Scientist: The target is a DUF1934 domain-containing protein from Mycoplasma: MQLEFKSIVLSNGNEFITQYTSSYTEDTEDEYIVLKFQDNKNKLQTIKISQNKVFIQDDLQLFELQYKKYCLIHYLVQNNHINFYTYLKQLLIDRNEIKIQYDLVDNLTNKTILASVEVNIKTN

The starting binder is a nanobody, numbered sequentially along its chain: QVQLVESGGGLVQAGGSLRLSCAASGFTISTGTAYWYRQAPGKEREWVAAIDGGSGSTRYADSVKGRFTISRDNAKNTVYLQMNSLKPEDTAVYYCNVQFDFSEFAPIVYWGQGTQVTVSA

Structure prediction before any mutation:
């Protein structure tokens, strides 16, 4: 089974695109669709997707998105703690396509957008 | 909390040199890839140079190869752009940028506010 991954990242007027294909496994846990695949750097990604929540686990971090809610993320980078918030703007689940649109926000005081991200996952 | 501050811009005659600095606070600059971008009036922002986190490998846009050198001083948590043999075409606001590419779902990008470089004929 093959999936197509594409992300578009917008930050301060610049666009960054990541795109690849990978073998994947799909499972169901309660209300979640669970996808497991390797990214283009051979790191395992586990994504759990419900109608209003997305959880992404890699070897470093659990990453949480909740529809129209700010979620605090503690991101660990080589002895650096980077804190930011996610804000899930749209989550579309179709038979063979998942679209996830969210912001990465610096803090809740001024809500400066660090990046706006659109992820599209297509399954065969 | 995280901040990038550029400095070292100014007015210089063609053929002259300037050294730009990008000082980071709130994180260790070598954990990400640092970039210099520039934007001339009425033009799109363009990439100039990059230095990889950890390894320190450097890359340059063709328009600046041999004239510009990017470097990093980890002790000062600062990235530099040494600009030699400056041309009027190098006139722009120069921006420092640091990107962390550890997760495709959390692409953290920080930008400085920019420093003006003006090269007179």
């Amino acid at each position: 089974m093959q999936l197509e991954f594409k992300s578009i990242v917008l930050s301060n007027g610049n666009e960054f695109i990541t795109q690849y294909t990978s073998s994947y496994t799909e499972d169901t846990e309660d209300e979640y669709i669970v996808l497991k695949f390797q990214d283009n750097k051979n790191k395992l990604q586990t994504i759990k997707i419900s109608q209003n929540k997305v959880f992404i686990q890699d070897d470093l971090q659990l990453f949480e998105l909740q529809y129209k809610k700010y979620c605090l993320i503690h991101y660990l980078v080589q002895n650096n703690h980077i804190n930011f918030y996610t804000y899930l703007k749209q989550l579309l689940i179709d038979r063979n396509e998942i679209k996830i649109q969210y912001d990465l926000v610096d803090n809740l005081t001024n809500k400066t957008i660090l990046a706006s991200v659109e992820v599209n996952i297509k399954t065969n | 909390q995280v901040q990038l501050v550029e400095s070292g811009g100014g007015l210089v005659q063609a053929g002259g040199s300037l050294r730009l600095s990008c000082a980071a606070s709130g994180f260790t600059i070598s954990t990400g890839t640092a970039y210099w971008y520039r934007q001339a009036p009425g033009k799109e922002r363009e990439w100039v140079a990059a230095i990889d986190g950890g390894s320190g490998s450097t890359r340059y846009a063709d328009s600046v190869k041999g004239r510009f050198t990017i470097s990093r001083d980890n002790a000062k948590n600062t990235v530099y752009l040494q600009m030699n043999s400056l041309k009027p075409e190098d006139t722009a606001v120069y921006y420092c940028n640091v990107q962390f590419d550890f997760s495709e779902f959390a692409p953290i990008v920080y930008w400085g506010q920019g420093t003006q470089v003006t090269v007179s004929a």

All structures and binding effects here are predicted, not measured.

True or false: F105Y/I108V weakens binding.

Colleague: True, predicted binding weakens, and no reliable pose emerges. The binder's Phe105 starts among the target's Phe5, Ile47, Ile56, Phe63 and Val119, and its Ile108 against target Phe84 and Leu104. A hydroxyl may suit that greasy pocket poorly, and valine has less reach.

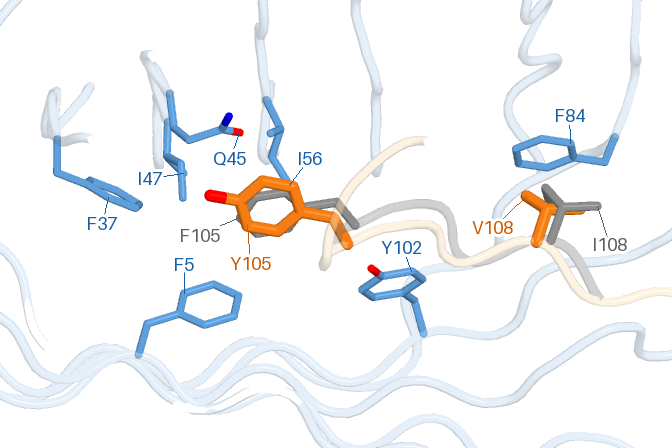
F105Y/I108V, with old side chains gray, new ones orange and target residues, including Phe5, Ile56 and Phe84, blue. Each close-up shows one of several predicted models, with close polar atoms joined by dashes; only those that persist from model to model count as bonds in the text.

Scientist: Is V109T/Y110K worse at binding than the incumbent, our best design so far?

Colleague: Yes, it is predicted to be worse. The binder's Val109 only grazes the target, while its Tyr110 rests on target Leu114. Losing that ring may matter, but the variant's placement is uncertain.

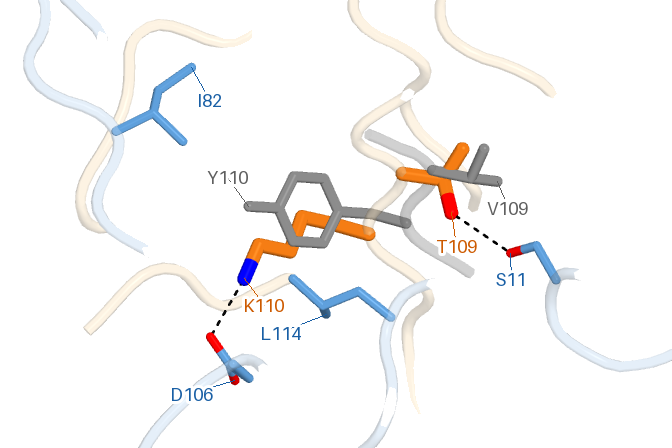
V109T/Y110K near target Ser11 and Leu114.

Scientist: Would D101H/F105H bind more weakly or more strongly?

Colleague: Far more weakly, the prediction says, with no dependable pose. The binder gives up Asp101, which forms a salt bridge with target Lys41, and swaps its pocket-filling phenylalanine for a more polar ring. Either could be responsible.

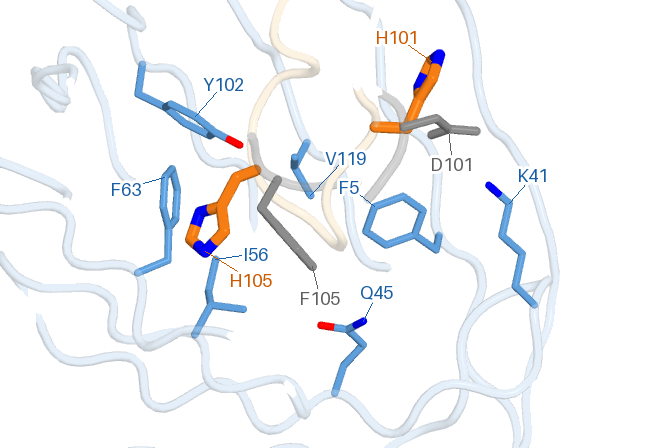
D101H/F105H laid onto the earlier pose, near target Lys41, Phe5 and Phe63.

Scientist: What would you expect G54S/P107I to do to binding, if anything?

Colleague: I'd expect it to strengthen greatly, so this becomes the incumbent. Binder Ile107 keeps proline's contact with target Val9 and adds Phe16, while Ser54 brushes target Gln78. The binder's Glu104 gains a backbone hydrogen bond to target Ser7, although the Lys41 salt bridge goes. Removing proline may let the CDR3 loop settle better against the target's strands.

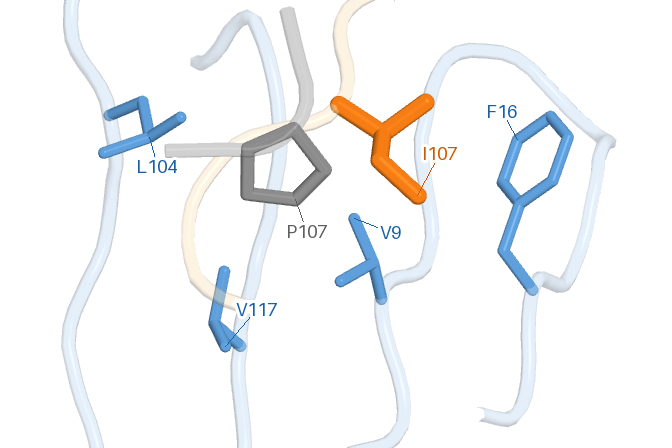
P107I near target Val9 and Phe16.

Scientist: Does A106I/I108W strengthen the binder's hold?

Colleague: Yes, modelled binding strengthens, and both substitutions carry forward. Binder residue 106 now reaches the target's Tyr75 and Phe84 as well as Phe63. Trp108 adds target Ile82 to Phe84, Leu104 and Leu114. Larger side chains plausibly cover this hydrophobic surface more fully.

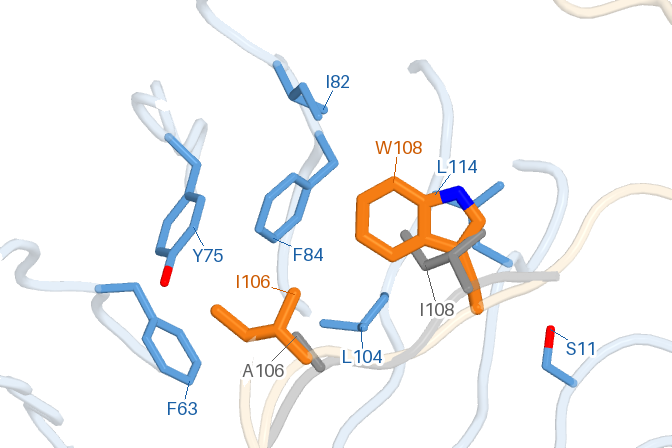
A106I/I108W near target Phe63, Tyr75, Ile82 and Phe84.

Scientist: True or false: I107R/W108I makes a weaker binder.

Colleague: True, as computed. Binder Arg107 retains target Val9 and Phe16 and adds a hydrogen bond to Thr18, but Ile108 lets go of target Ile82 and Phe84. That lost packing seems the likelier cause.

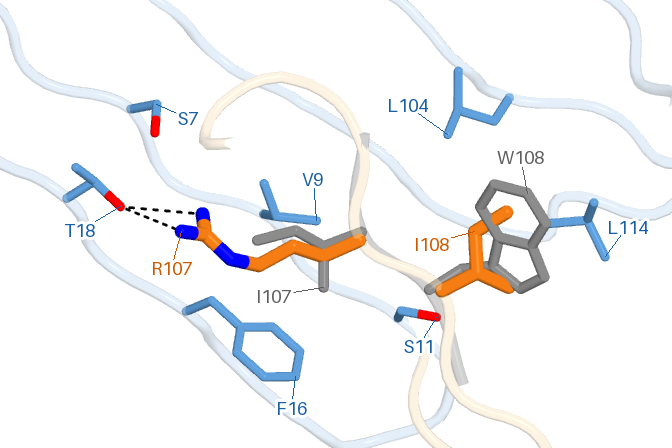
I107R/W108I near target Phe16, Thr18 and Leu104.

Scientist: Is T28K/S54M worse than the incumbent?

Colleague: No, they're comparable in predicted binding, so the incumbent stays. Binder residue 28 goes from no lasting contact to skimming target Asn80, and Met54 leans on target Gln78 just as serine does.

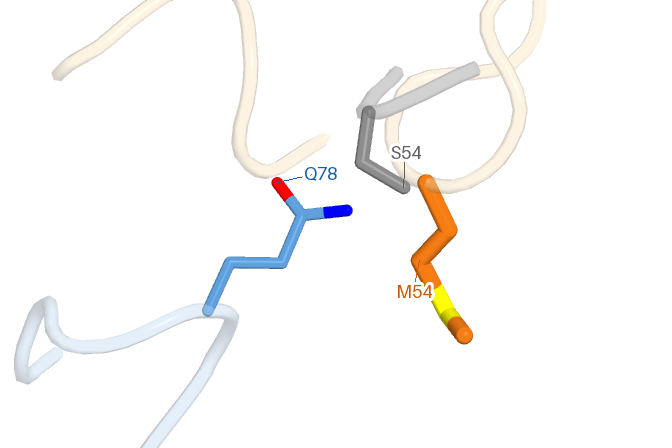
S54M beside target Gln78.

Scientist: Would W108I/V109A bind more weakly or more strongly?

Colleague: More weakly, by prediction. Binder Ile108 again loses target Ile82 and Phe84. Ala109 touches target Asn12, but lacks valine's backbone hydrogen bonds to Ser11 and Asn12. The recurring loss suggests the tryptophan matters.

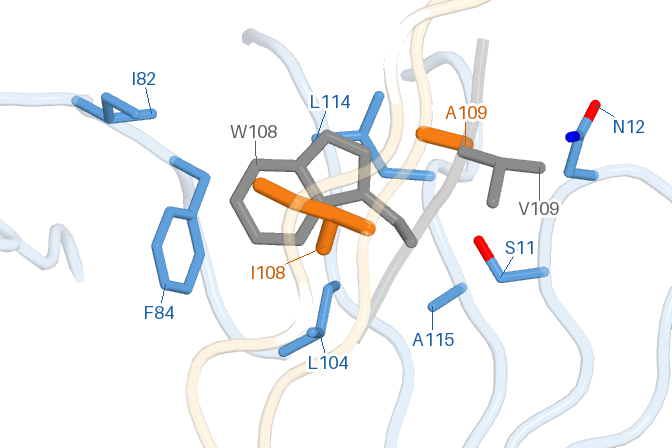
W108I/V109A near target Ser11, Asn12, Ile82 and Phe84.

Scientist: What do you expect from E104V/I106D?

Colleague: Much weaker predicted binding, without a trustworthy pose. Valine cannot reproduce the hydrogen bond from binder Glu104 to target Tyr20. Aspartate puts a charge where binder Ile106 meets the target's Phe63, Tyr75 and Phe84, probably a costly place to bury one.

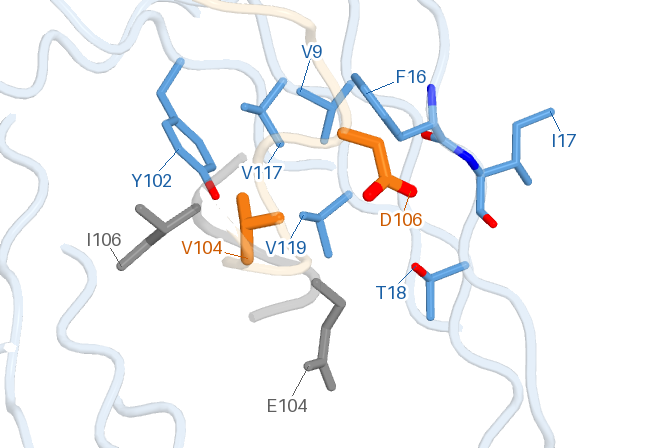
E104V/I106D laid onto the earlier pose, with target Val9, Thr18 and Tyr102.

Scientist: Does I106P/Y110R tighten the hold?

Colleague: No, computed binding gets far weaker, and the arrangement is unresolved. Proline may distort the binder's loop where Ile106 meets the target's aromatic cluster, while arginine replaces the ring lying on target Leu114.

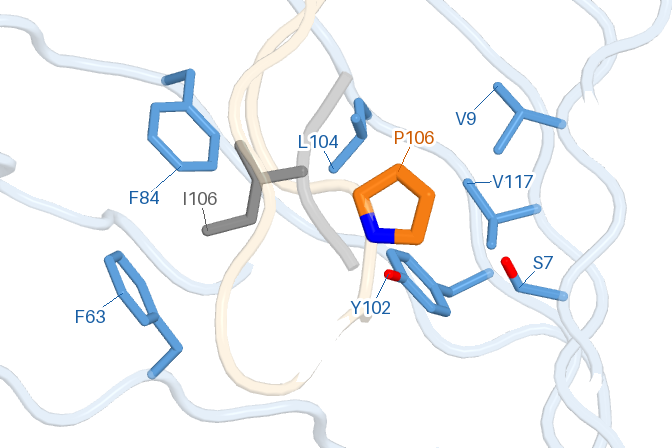
I106P near target Phe63 and Phe84.

Scientist: True or false: E104L/V109I weakens binding.

Colleague: True, and the predicted drop is large, with no convincing pose. Replacing binder Glu104 again goes badly, despite its nearness to the target's like-charged Asp39, so its Tyr20 hydrogen bond may outweigh any repulsion. Binder Ile109 could also crowd valine's place against target Ser11, Asn14 and Phe16.

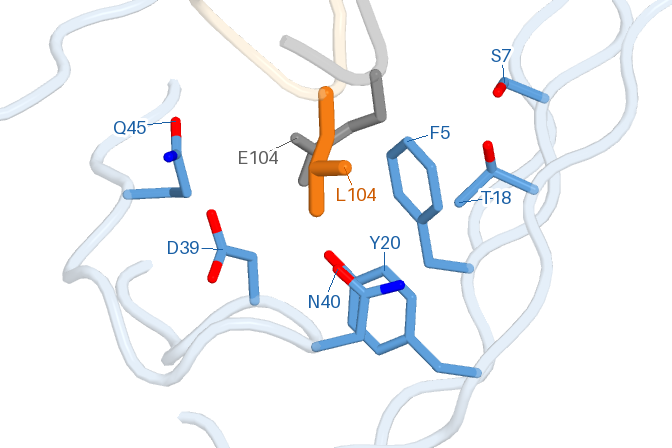
E104L near target Phe5, Tyr20 and Asp39.

Scientist: Is S54G/V109A worse than the incumbent?

Colleague: No, modelled binding is similar, and neither substitution is kept. Binder Gly54 trades packing on target Gln78 for a backbone hydrogen bond. Ala109 this time preserves the backbone bonds to target Ser11 and Asn12, which points to W108I as the problem in the W108I/V109A round.

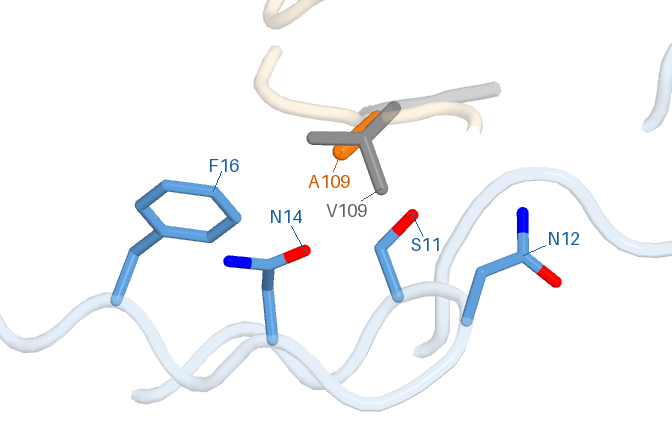
V109A near target Ser11, Asn12, Asn14 and Phe16.

Scientist: Would S54D/I106L bind more weakly or more strongly?

Colleague: Probably neither; the predictions are roughly equal, and the incumbent stands. Binder Asp54 still meets target Gln78. Leu106 keeps isoleucine's aromatic partners and adds target Leu104, so either aliphatic shape seems to fit.

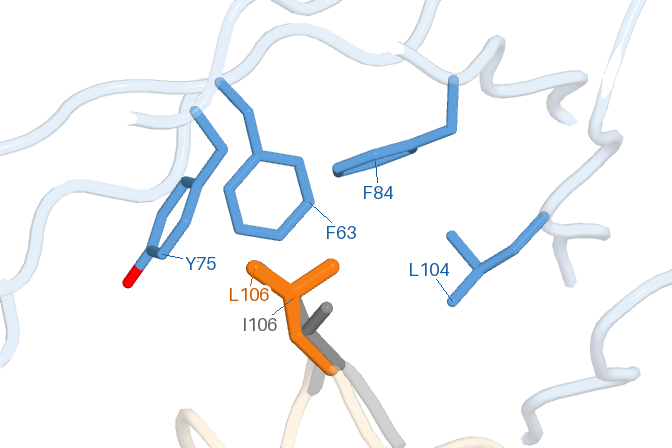
I106L near target Phe63, Tyr75, Phe84 and Leu104.

Scientist: What would you expect T28I/I107R to do?

Colleague: Strengthen binding, according to the prediction, making this the incumbent. Binder Ile28 in CDR1 settles against target Asn80, where threonine has no steady contact. Arg107 keeps target Phe16 but loses Val9. The binder's Thr31 and Ile106 also gain target Val77 and Leu104, respectively. The added packing may explain the gain, though neither substitution is tested alone.

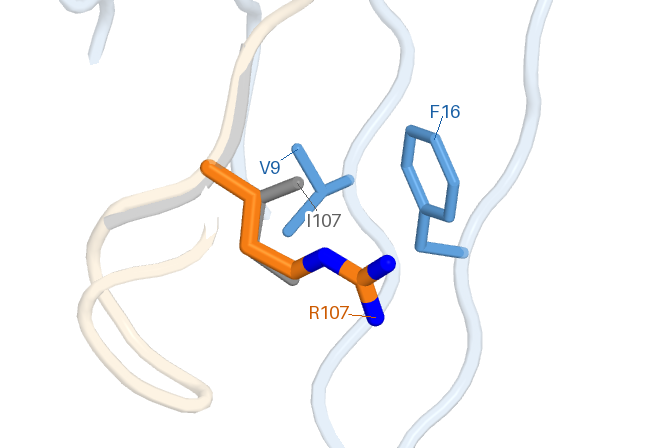
I107R near target Val9 and Phe16.

Scientist: Does F100L/F105I strengthen binding?

Colleague: No, predicted binding weakens. Binder Leu100 loses phenylalanine's contact with target Ile82. Ile105 holds target Ile56 and Phe63 and the backbone hydrogen bond to Tyr102, but misses Phe5, Ile47 and Val119. It appears too small for the pocket.

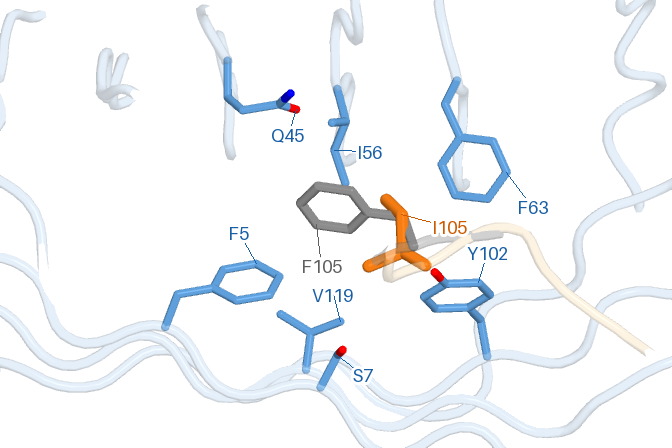
F105I near target Phe5, Ile56, Phe63 and Val119.

Scientist: True or false: S54I/Y110H makes a weaker binder.

Colleague: False; computed binding barely shifts, and the incumbent remains. Binder Ile54 maintains contact with target Gln78. His110 only skims target Leu114 and Asn12, so tyrosine's closer packing looks dispensable, though a new hydrogen bond from binder Gln1 to target Asn110 may compensate.

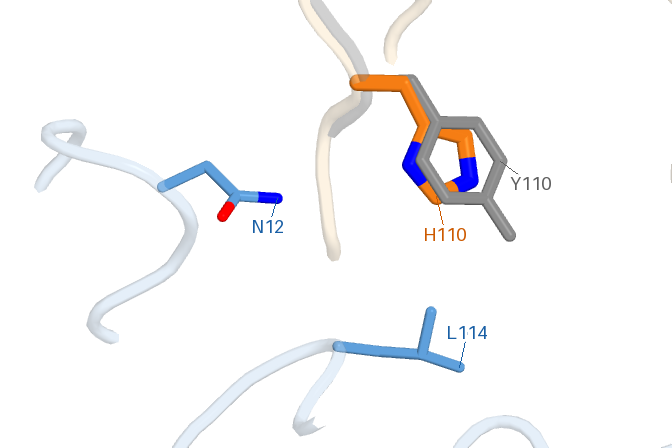
Y110H near target Asn12 and Leu114.

Scientist: Is F102I/I106Y worse than the incumbent?

Colleague: Yes, its predicted binding is worse. Binder Ile102 keeps target Tyr75 but exchanges Val77 for Phe84. Tyr106 has the same partners as isoleucine, yet the neighbouring binder Phe105 loses target Phe63, perhaps through crowding.

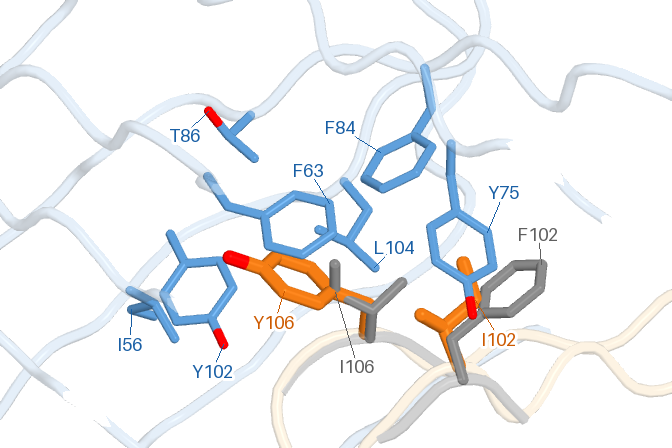
F102I/I106Y near target Phe63, Tyr75 and Phe84.

Scientist: Would T31A/F105E bind more weakly or more strongly?

Colleague: Far more weakly, as modelled, with no credible pose. Alanine trims binder Thr31, which lies against target Val77, Asn80 and Ile82. Glutamate would bring a charge into the hydrophobic pocket, likely the heavier penalty.

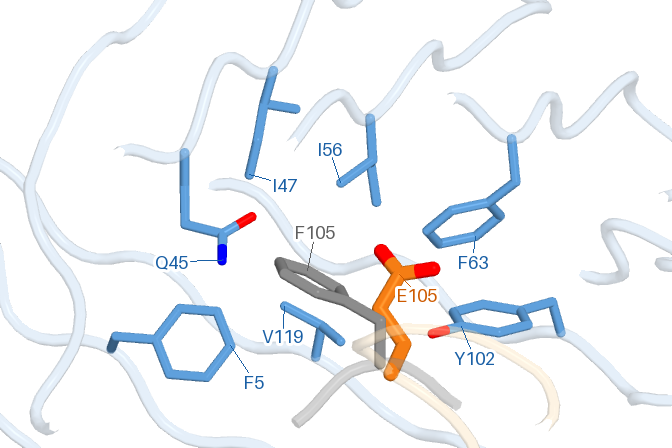
F105E laid onto the earlier pose, near target Phe5, Ile47, Ile56 and Phe63.

Scientist: Which design is best overall?

Colleague: The one carrying T28I/G54S/A106I/P107R/I108W, predicted to bind far better than the start, with a confidently modelled interface: QVQLVESGGGLVQAGGSLRLSCAASGFIISTGTAYWYRQAPGKEREWVAAIDGSSGSTRYADSVKGRFTISRDNAKNTVYLQMNSLKPEDTAVYYCNVQFDFSEFIRWVYWGQGTQVTVSA

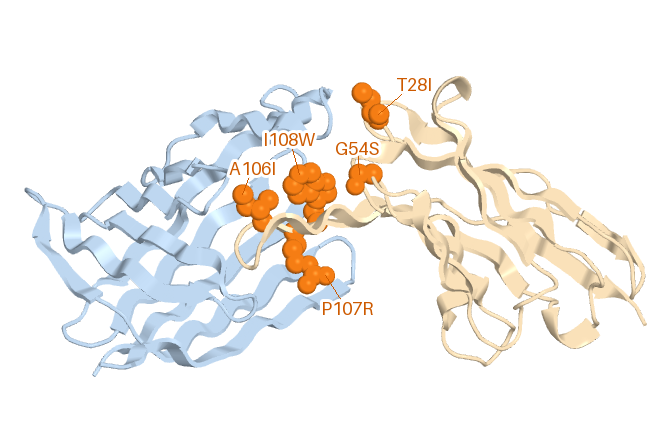
The final complex, with the target pale blue, the binder pale orange and side chains that differ from the start as orange spheres.

Scientist: What does this target want from a binder?

Colleague: The predictions favor a largely hydrophobic CDR3 spread over the target's strands, though paired substitutions leave individual contributions uncertain. On the binder, that means Phe105 in the pocket, isoleucine or leucine at 106, and the broad ring of Trp108, supported by Phe100 and Phe102. Glu104 supplies a polar anchor, and valine or alanine at 109 allows backbone hydrogen bonds. The improved designs have isoleucine or arginine in place of Pro107, the latter alongside Ile28. Position 54 accepts varied side chains, and 110 tolerates histidine.

The predictions disfavor variants with polar or smaller residues at 105, aspartate, proline or tyrosine at 106, smaller residues at 108, aliphatic residues at 104, or lysine or arginine at 110.